# A minibinder for a Microbulbifer phage tail assembly chaperone

The starting design is a 94-residue minibinder that rests its third and fourth helices against a phage tail assembly chaperone from Microbulbifer.

Target sequence: MAKANAETTNENTQDFEVNVEGQDIQFNVTRSDYNKLVNQLGPGNKVNAFHNFLVSTVTDESKPALLKVLTDKPGSEIAIGSDIYEAYTPDLKVTVKKR

Starting binder: SELRRALREAQAAVANPGNTNEDVLRAINDNIGAAERARARATSPRKGWLAHHILNRLWIIAGFVDNSPDWRKGAERAKRFLKRVERLIEQLES

The predicted pose of the binder on its target:
């Protein structure tokens, strides 16, 4: 039933841990997550784009902590999200050598 | 180029702790304008993509400055973002 493409050649999942005032919050970011963020960002759509990005990439275990931070700290979406956005490497720097 | 000049002015603005939030925001908005014009002139999808990534970073910096009573608390982040913008501009204009 669950047989899909057995291989995806562009999966670039990276894991991040962000410490917010002593609280460690963990994220798993796929290339699809990154691409959605890049496409959603705009002059009038920064907070919502980062909110969606953070909520969709946070681990289940860290989600309650994330939601509390986002509620309690105005602007935290942009601060946390932009740091992860800058840290994510959209393509692995792999130099292909002939064999 | 217009975009490189605007970048240099934005970098100078965030390097000067004597600037007000308005001074910094003006320089960032000028850089945004230059980047928007560069995007409009993009001749390929890749150049459009590079210009979009430049704009994303400039929009983020403007957001920090616009939502903080003192832009200096975010100055190091702004400098990091502008260094990345510089590299993206080099790719766009090479």
């Amino acid at each position: 039933m669950a047989k899909a493409n057995a291989e995806t050649t562009n999966e670039n999942t990276q894991d991040f841990e962000v410490n917010v005032e002593g609280q460690d919050i963990q994220f798993n970011v796929t290339r699809s997550d990154y691409n959605k963020l890049v496409n959603q960002l705009g002059p009038g759509n920064k907070v919502n784009a980062f909110h969606n990005f953070l909520v969709s990439t946070v681990t289940d275990e860290s989600k309650p902590a994330l939601l509390k931070v986002l509620t309690d700290k105005p602007g935290s979406e942009i601060a946390i999200g932009s740091d992860i956005y800058e840290a994510y490497t959209p393509d692995l720097k792999v130099t292909v050598k002939k064999r | 180029s217009e975009l490189r000049r605007a970048l240099r002015e934005a970098q100078a603005a965030v390097a000067n702790p004597g600037n007000t939030n308005e001074d910094v925001l003006r320089a960032i908005n000028d850089n945004i304008g230059a980047a928007e014009r560069a995007r409009a002139r993009a001749t390929s999808p890749r150049k459009g993509w590079l210009a979009h990534h430049i704009l994303n970073r400039l929009w983020i910096i403007a957001g920090f400055v616009d939502n903080s009573p003192d832009w200096r608390k975010g100055a190091e982040r702004a400098k990091r973002f502008l260094k990345r913008v510089e590299r993206l501009i080099e790719q766009l204009e090479s």

On binder helix 3, His52 and Asn56 hydrogen-bond to the backbone of target Val38, while His53 and Arg57 hydrogen-bond to target Tyr85. Further along, Trp59 covers the target's Leu41–Pro43 loop, Ile60 meets target Phe50 and Tyr85, and Phe64 lies against target Ile78 and Ala79. On binder helix 4, Arg77 and Arg80 form salt bridges with target Asp83, and Phe81 rests on target Ser82 and Glu86. That glutamate also pairs with binder Arg57 and Arg84.

Every structure and effect on binding described here comes from computation, not experiment. Each round mutates the best binder so far, called the parent.

1. Does the binder attach to the target better after Asp66Glu/Arg77Lys? Yes, it is predicted to attach far better. Binder Asp66 has no lasting partner, whereas Glu66, one carbon longer, reaches target Lys46 to form a salt bridge. On helix 4, Lys77 keeps the arginine's bridge to target Asp83 and adds hydrogen bonds to target Ser82 and the backbone of Ala79. Other contacts shift too: target Glu86 pairs with binder Arg80 instead of Arg57, binder Phe81 trades target Ser82 for Tyr85, and binder Phe64 eases away from target Ile78. The new polar links plausibly explain the gain, though neither mutation can be credited alone. Both are carried forward.

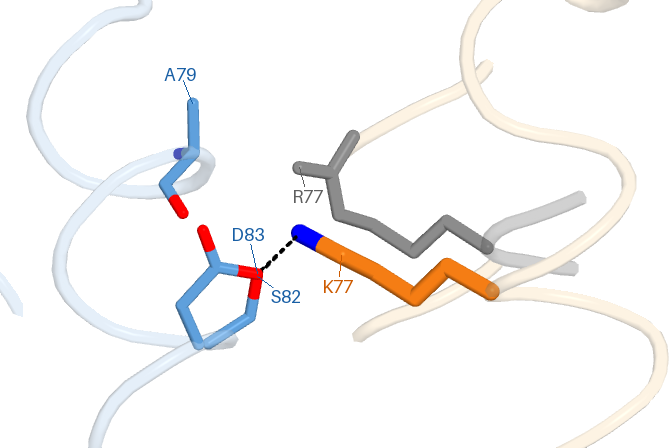
Binder Arg77Lys beside target Ala79, Ser82 and Asp83, with the old side chain in gray, the new one in orange and target residues in blue. The close-ups each come from a single predicted structure, whose polar contacts are dashed; the discussion ignores those that don't recur across predictions.

2. How does His53Leu/Phe81Lys change affinity for the target? It is predicted to lower it greatly. In the parent, His53 on helix 3 leans on target Val38, and Phe81 on helix 4 lies against target Tyr85 and Glu86. The variant cannot be placed reliably on the target, so its contacts are unknown. Lysine might seem a good partner for the target's glutamate, but it offers no broad ring to set against the tyrosine. Losing either binder ring could be responsible, and the parent stays.

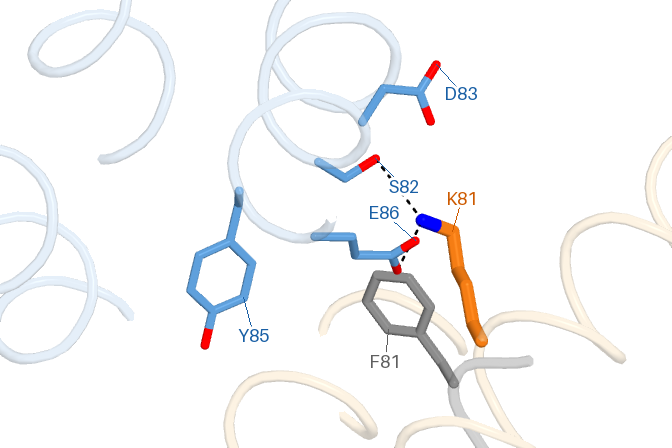
Binder Phe81Lys with target Ser82, Asp83, Tyr85 and Glu86.

3. Is Ile60Phe/Phe64Asp a better binder, a worse one, or equivalent? A far worse one, by prediction. Binder Ile60 sits among target Leu41, Phe50 and Tyr85, while Phe64, a helical turn away, only grazes target Ile78. No dependable bound structure emerges for the variant. A phenyl ring may crowd the first site, and aspartate would bring a charge that prefers water next to a nonpolar surface at the second. This round cannot separate the two, and neither is kept.

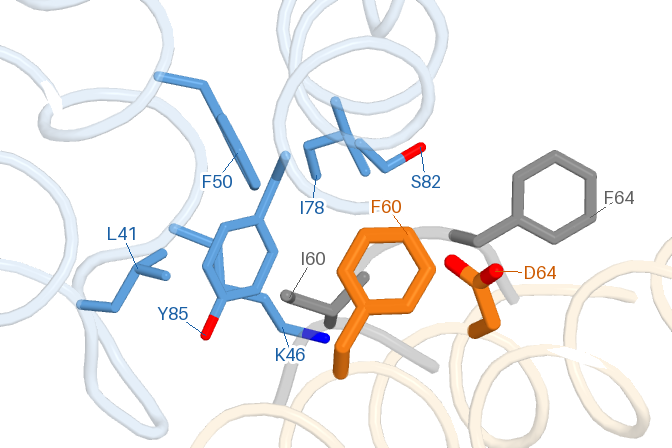
Binder Ile60Phe/Phe64Asp with target Leu41, Lys46, Phe50, Ile78, Ser82 and Tyr85.

4. What does His52Glu/Ile60Phe do to the bound state? The modelled bound state is strongly destabilised. Binder His52 hydrogen-bonds to the backbone of target Val38, and a charged glutamate could not replace it as a donor. Phenylalanine again displaces the isoleucine that fits against target Leu41, Phe50 and Tyr85, and again the variant's placement is uncertain. The shared Ile60Phe is a reasonable suspect, but in both rounds it comes with a second mutation. The parent is retained.

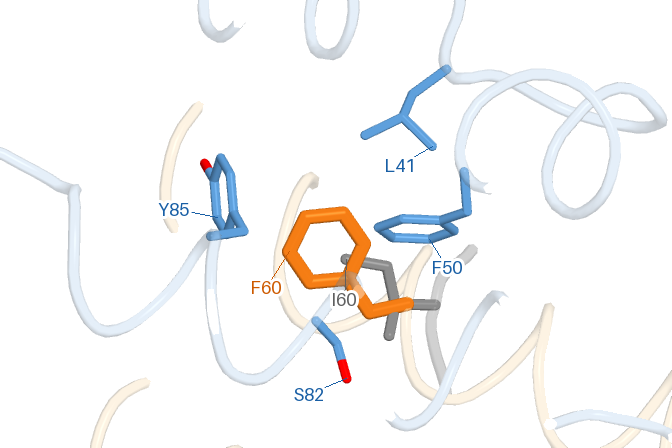
Binder Ile60Phe with target Leu41, Phe50, Ser82 and Tyr85.

5. Will Arg57Leu/Phe81Val let the binder engage the target more strongly? No, it is expected to engage far less strongly. Binder Arg57 both hydrogen-bonds to target Tyr85 and lies along it, whereas Leu57 hardly reaches it. Binder Val81 gives up the phenylalanine's contact with that same tyrosine and only brushes target Glu86. New contacts from binder Ile60 to target Ser82, and from binder Arg84 to the backbone of target Glu86, do not compensate. Together, the shorter side chains probably leave the tyrosine poorly covered, and both are dropped.

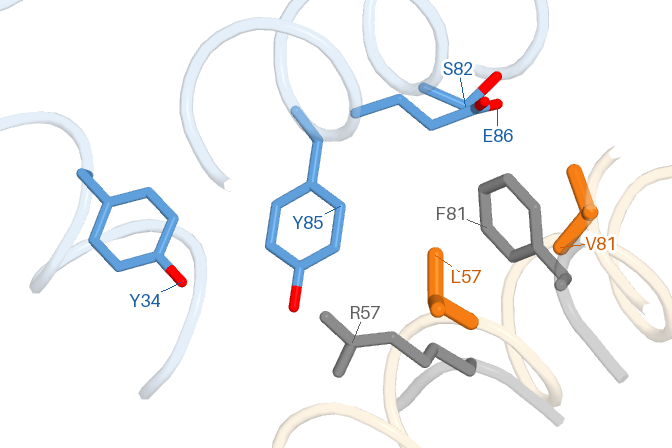
Binder Arg57Leu/Phe81Val with target Tyr34, Ser82, Tyr85 and Glu86.

6. Does Ala62Lys weaken the interaction between binder and target? Yes, it greatly weakens the computed interaction. Ala62, on helix 3, lightly touches target Lys46, while Lys62 finds no stable contact. Binder Phe81 also shifts from target Tyr85 to Ser82. A long, positive side chain may repel the target's lysine or compete with it for binder Glu66, although the contacts do not establish either effect. The parent keeps its alanine.

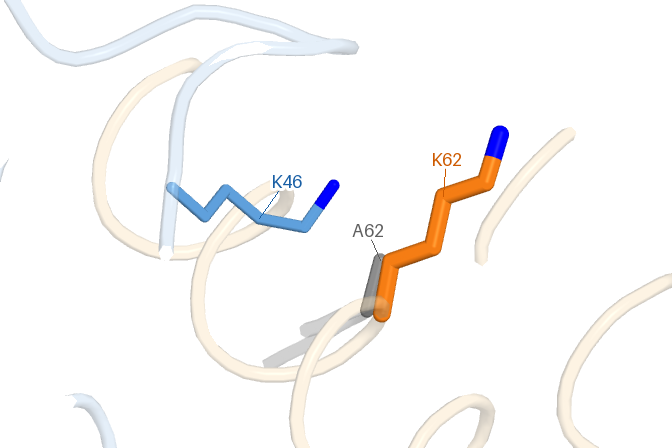
Binder Ala62Lys with target Lys46.

7. After Ile60Leu, does the binder attach better than before? No, it is predicted to attach much less well. The parent's isoleucine nestles against target Leu41, Phe50 and Tyr85, but the leucine variant has no trustworthy position on the target. The two side chains are equal in size and similarly nonpolar, yet isoleucine branches one carbon closer to the backbone. This single mutation therefore suggests that the site selects for shape as well as hydrophobicity. Binder Ile60 stays.

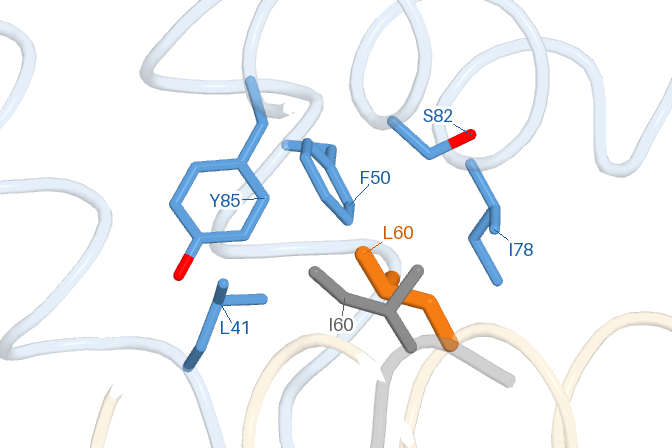
Binder Ile60Leu with target Leu41, Phe50, Ile78, Ser82 and Tyr85.

8. What happens to affinity with Glu66Asp/Lys77Gln? Predicted affinity falls sharply. In the parent, Glu66 pairs with target Lys46, and Lys77 links target Ala79, Ser82 and Asp83. The variant's arrangement is too uncertain to read contacts from. Aspartate restores the shorter side chain that lacks a partner in the starting design, and neutral glutamine can make hydrogen bonds but no salt bridge. Two charge pairs may thus be lost at once, and the parent stands.

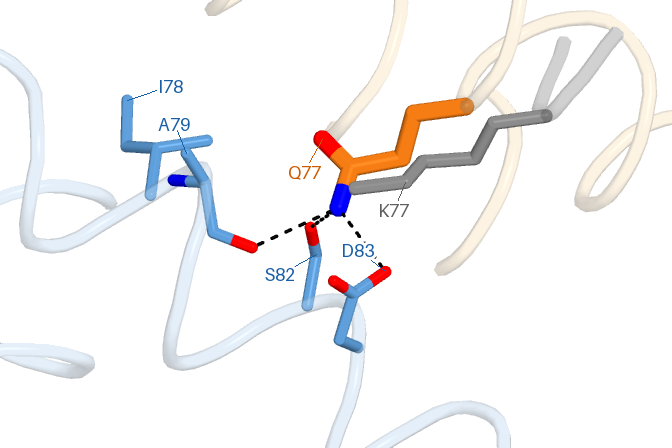
Binder Lys77Gln with target Ile78, Ala79, Ser82 and Asp83.

9. How does Asn56Leu rate: better binder, worse binder, or equivalent? It is predicted to be a better binder. Asn56, on helix 3, hydrogen-bonds to the backbone of target Val38 and rests against both Val38 and Leu41. Leucine surrenders the hydrogen bond and keeps both packing partners. Because those partners are nonpolar, a hydrocarbon side chain probably suits them better than an amide, whose hydrogen bond may scarcely repay the cost of shedding water. Leu56 joins the parent.

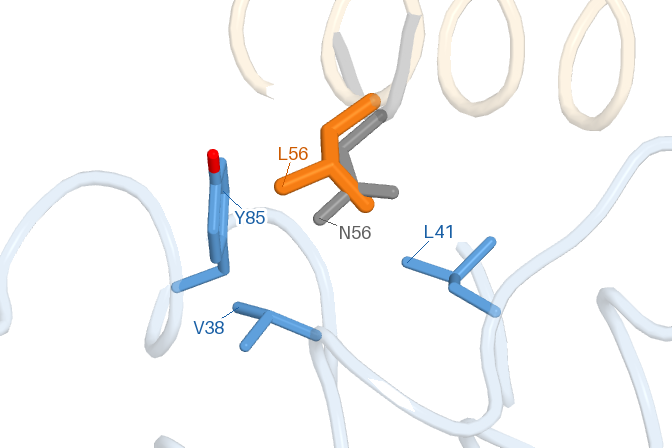
Binder Asn56Leu with target Val38, Leu41 and Tyr85.

10. How would you characterise the impact of Leu56Asp on the bound state? The bound state is greatly destabilised in the model. Binder Leu56 touches target Val38 and Leu41, whereas Asp56 retains only Leu41. Aspartate is shorter, and its charge is likely costly to bury beside these hydrocarbon groups. Taken with round 9, this points to a preference for nonpolar surface at this position. The leucine is kept.

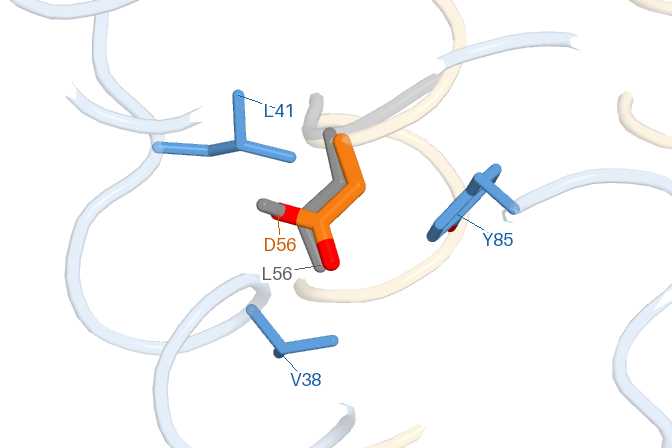
Binder Leu56Asp with target Val38, Leu41 and Tyr85.

11. Will Ala62Tyr give the binder a stronger hold on the target? No, the expected hold is weaker. The alanine's glancing contact with target Lys46 disappears, and the tyrosine gains no consistent partner in return. Tyrosine is uncharged, so the repulsion suggested in round 6 cannot explain both results. Binder position 62 may simply favor a small residue, with positive charge an added burden, but the contacts offer little explanation. The parent is unchanged.

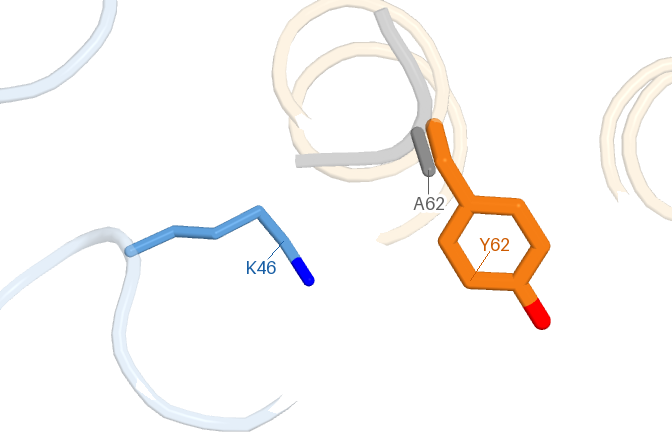
Binder Ala62Tyr with target Lys46.

12. Does Ile60Gly loosen the interaction with the target? Yes, the predicted interaction is far weaker. Glycine removes the whole side chain that meets target Leu41, Phe50 and Tyr85, and no reliable complex is obtained. It would probably leave a hollow in this nonpolar cluster, and its flexible backbone may also unsettle helix 3. As with leucine, the likely problem includes losing isoleucine's particular fit. The mutation is discarded.

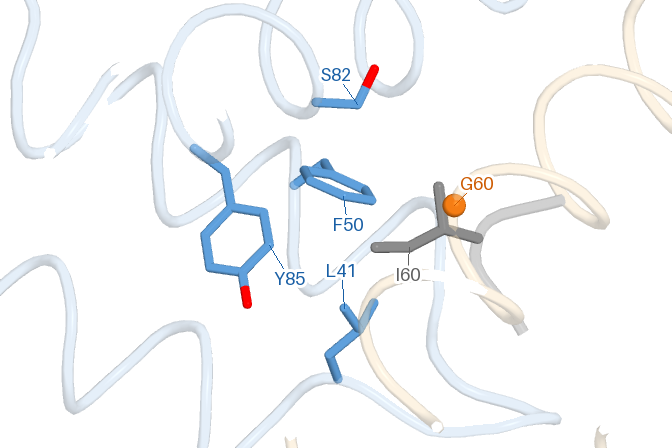
Binder Ile60Gly with target Leu41, Phe50, Ser82 and Tyr85.

13. Can you say whether the binder attaches better after Asn21Asp? It is predicted to attach about as before. Binder position 21 lies on helix 2, apart from the two helices that form the interface, and neither residue makes a sustained contact with the target. Aspartate is probably tolerated here, unlike at position 56, because its charge is not pressed against the target. The parent keeps Asn21.

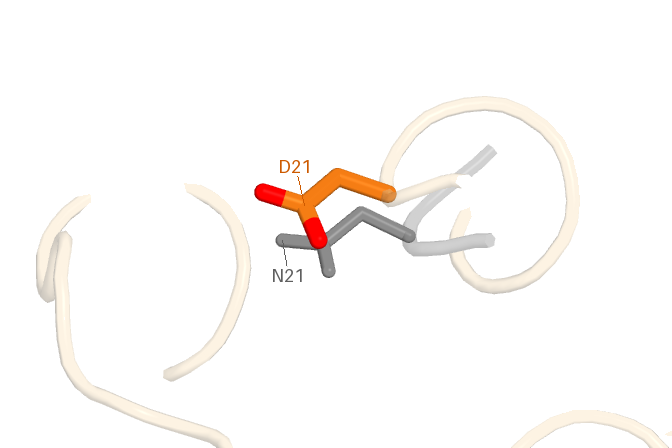
Binder Asn21Asp, with no target residue near enough to be drawn.

14. How does Phe64Leu alter affinity for the target? It raises the predicted affinity. In the parent, Phe64 on helix 3 merely skims target Ile78, whereas Leu64 settles against both Ile78 and Ala79. The smaller side chain thus makes the fuller contact. A likely reason is that branched leucine fits this face of the target helix more readily than a rigid, flat ring, while remaining nonpolar. Leu64 is carried forward.

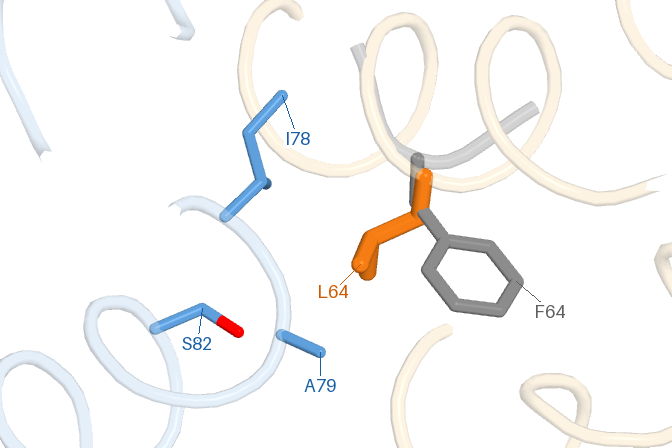
Binder Phe64Leu with target Ile78, Ala79 and Ser82.

15. Does Gly63Gln/Phe81His make a better, worse or equivalent binder? The prediction is a far worse binder. Gly63, on helix 3, sits just within reach of target Lys46 and Ile78, where there may be little room for glutamine. Histidine keeps a ring at binder position 81, but a smaller and more polar one to set against target Tyr85 and Glu86. With two mutations and no convincing placement of the variant, neither explanation can be singled out. The parent remains.

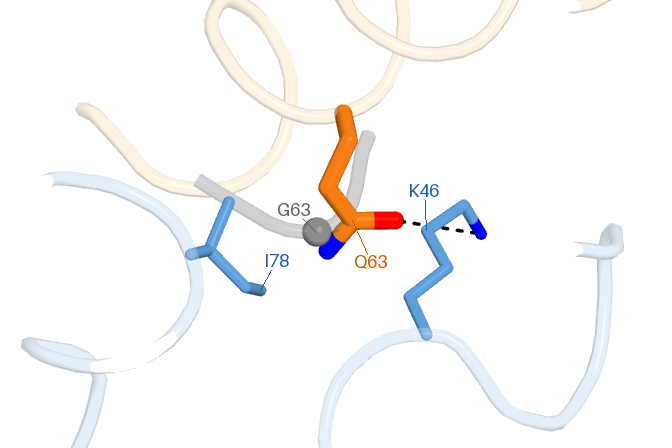
Binder Gly63Gln with target Lys46 and Ile78.

16. How does the bound state respond to Gly63Val/Lys77Leu? It is computed to be much less stable. Valine adds a branched side chain where the binder's glycine passes close to target Lys46 and Ile78. Leucine cannot reproduce the lysine's salt bridge to target Asp83 or its hydrogen bonds to Ser82 and the Ala79 backbone. The variant has no well-defined binding position, so crowding and lost polar bonds are both only possible causes. Neither mutation is kept.

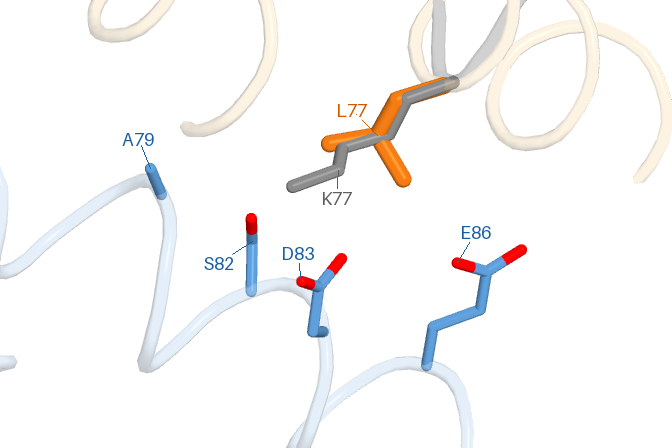
Binder Lys77Leu, with the variant laid onto the parent's pose, beside target Ala79, Ser82, Asp83 and Glu86.

17. Will Arg80Lys let the binder engage the target more strongly? No, less strongly, according to the prediction. Arg80, on helix 4, forms a salt bridge with target Glu86, while Lys80 has no regular partner despite its matching charge. Binder Arg57 takes up that glutamate, and binder Ile60 and Phe81 gain contact with target Ser82, without making up the difference. Arginine's longer reach and broader charged group probably matter here, and the parent keeps it.

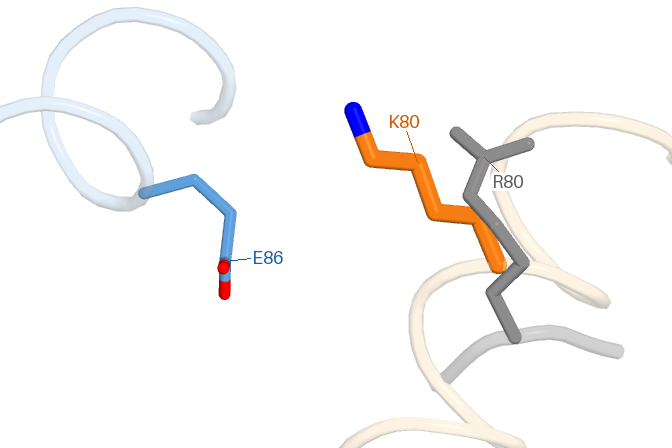
Binder Arg80Lys with target Glu86.

The best design overall is the one from round 14. It carries Asn56Leu/Phe64Leu/Asp66Glu/Arg77Lys, has a confidently modelled interface, and is predicted to bind far better than the start.

Final binder: SELRRALREAQAAVANPGNTNEDVLRAINDNIGAAERARARATSPRKGWLAHHILLRLWIIAGLVENSPDWRKGAEKAKRFLKRVERLIEQLES

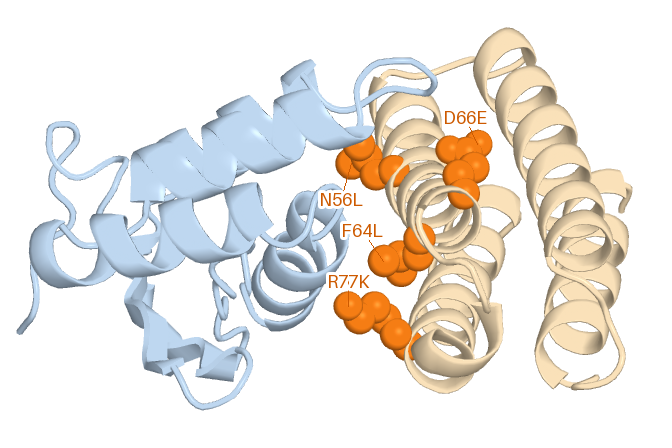
The whole final complex, with the target in pale blue, the binder in pale orange and the side chains that differ from the start as orange spheres.

Against this target, the predictions favor a closely fitted nonpolar strip on binder helix 3. Leu56 lies on target Val38 and Leu41, Ile60 among target Leu41, Phe50 and Tyr85, and Leu64 on target Ile78 and Ala79. Binder Trp59 covers the neighboring target loop, though no round varies it. The favored design also keeps binder His52 and His53 at target Val38, and binder Arg57 and Phe81 around target Tyr85. These four are changed only in double mutants, so their individual worth is uncertain.

Around that strip, the predictions favor complementary charges of suitable reach: binder Glu66 for target Lys46, binder Lys77 for target Asp83 and its neighbors, and binder Arg80 for target Glu86. The first two are supported as a pair, while arginine outperforms lysine at position 80 in a direct comparison.

The predictions disfavor reshaping or removing the side chain of binder Ile60, placing acids in the nonpolar strip, and trimming the side chains that flank target Tyr85. They also argue against bulk at binder Ala62 and, less certainly, Gly63, where the helix passes close to target Lys46 and small residues appear to fit best.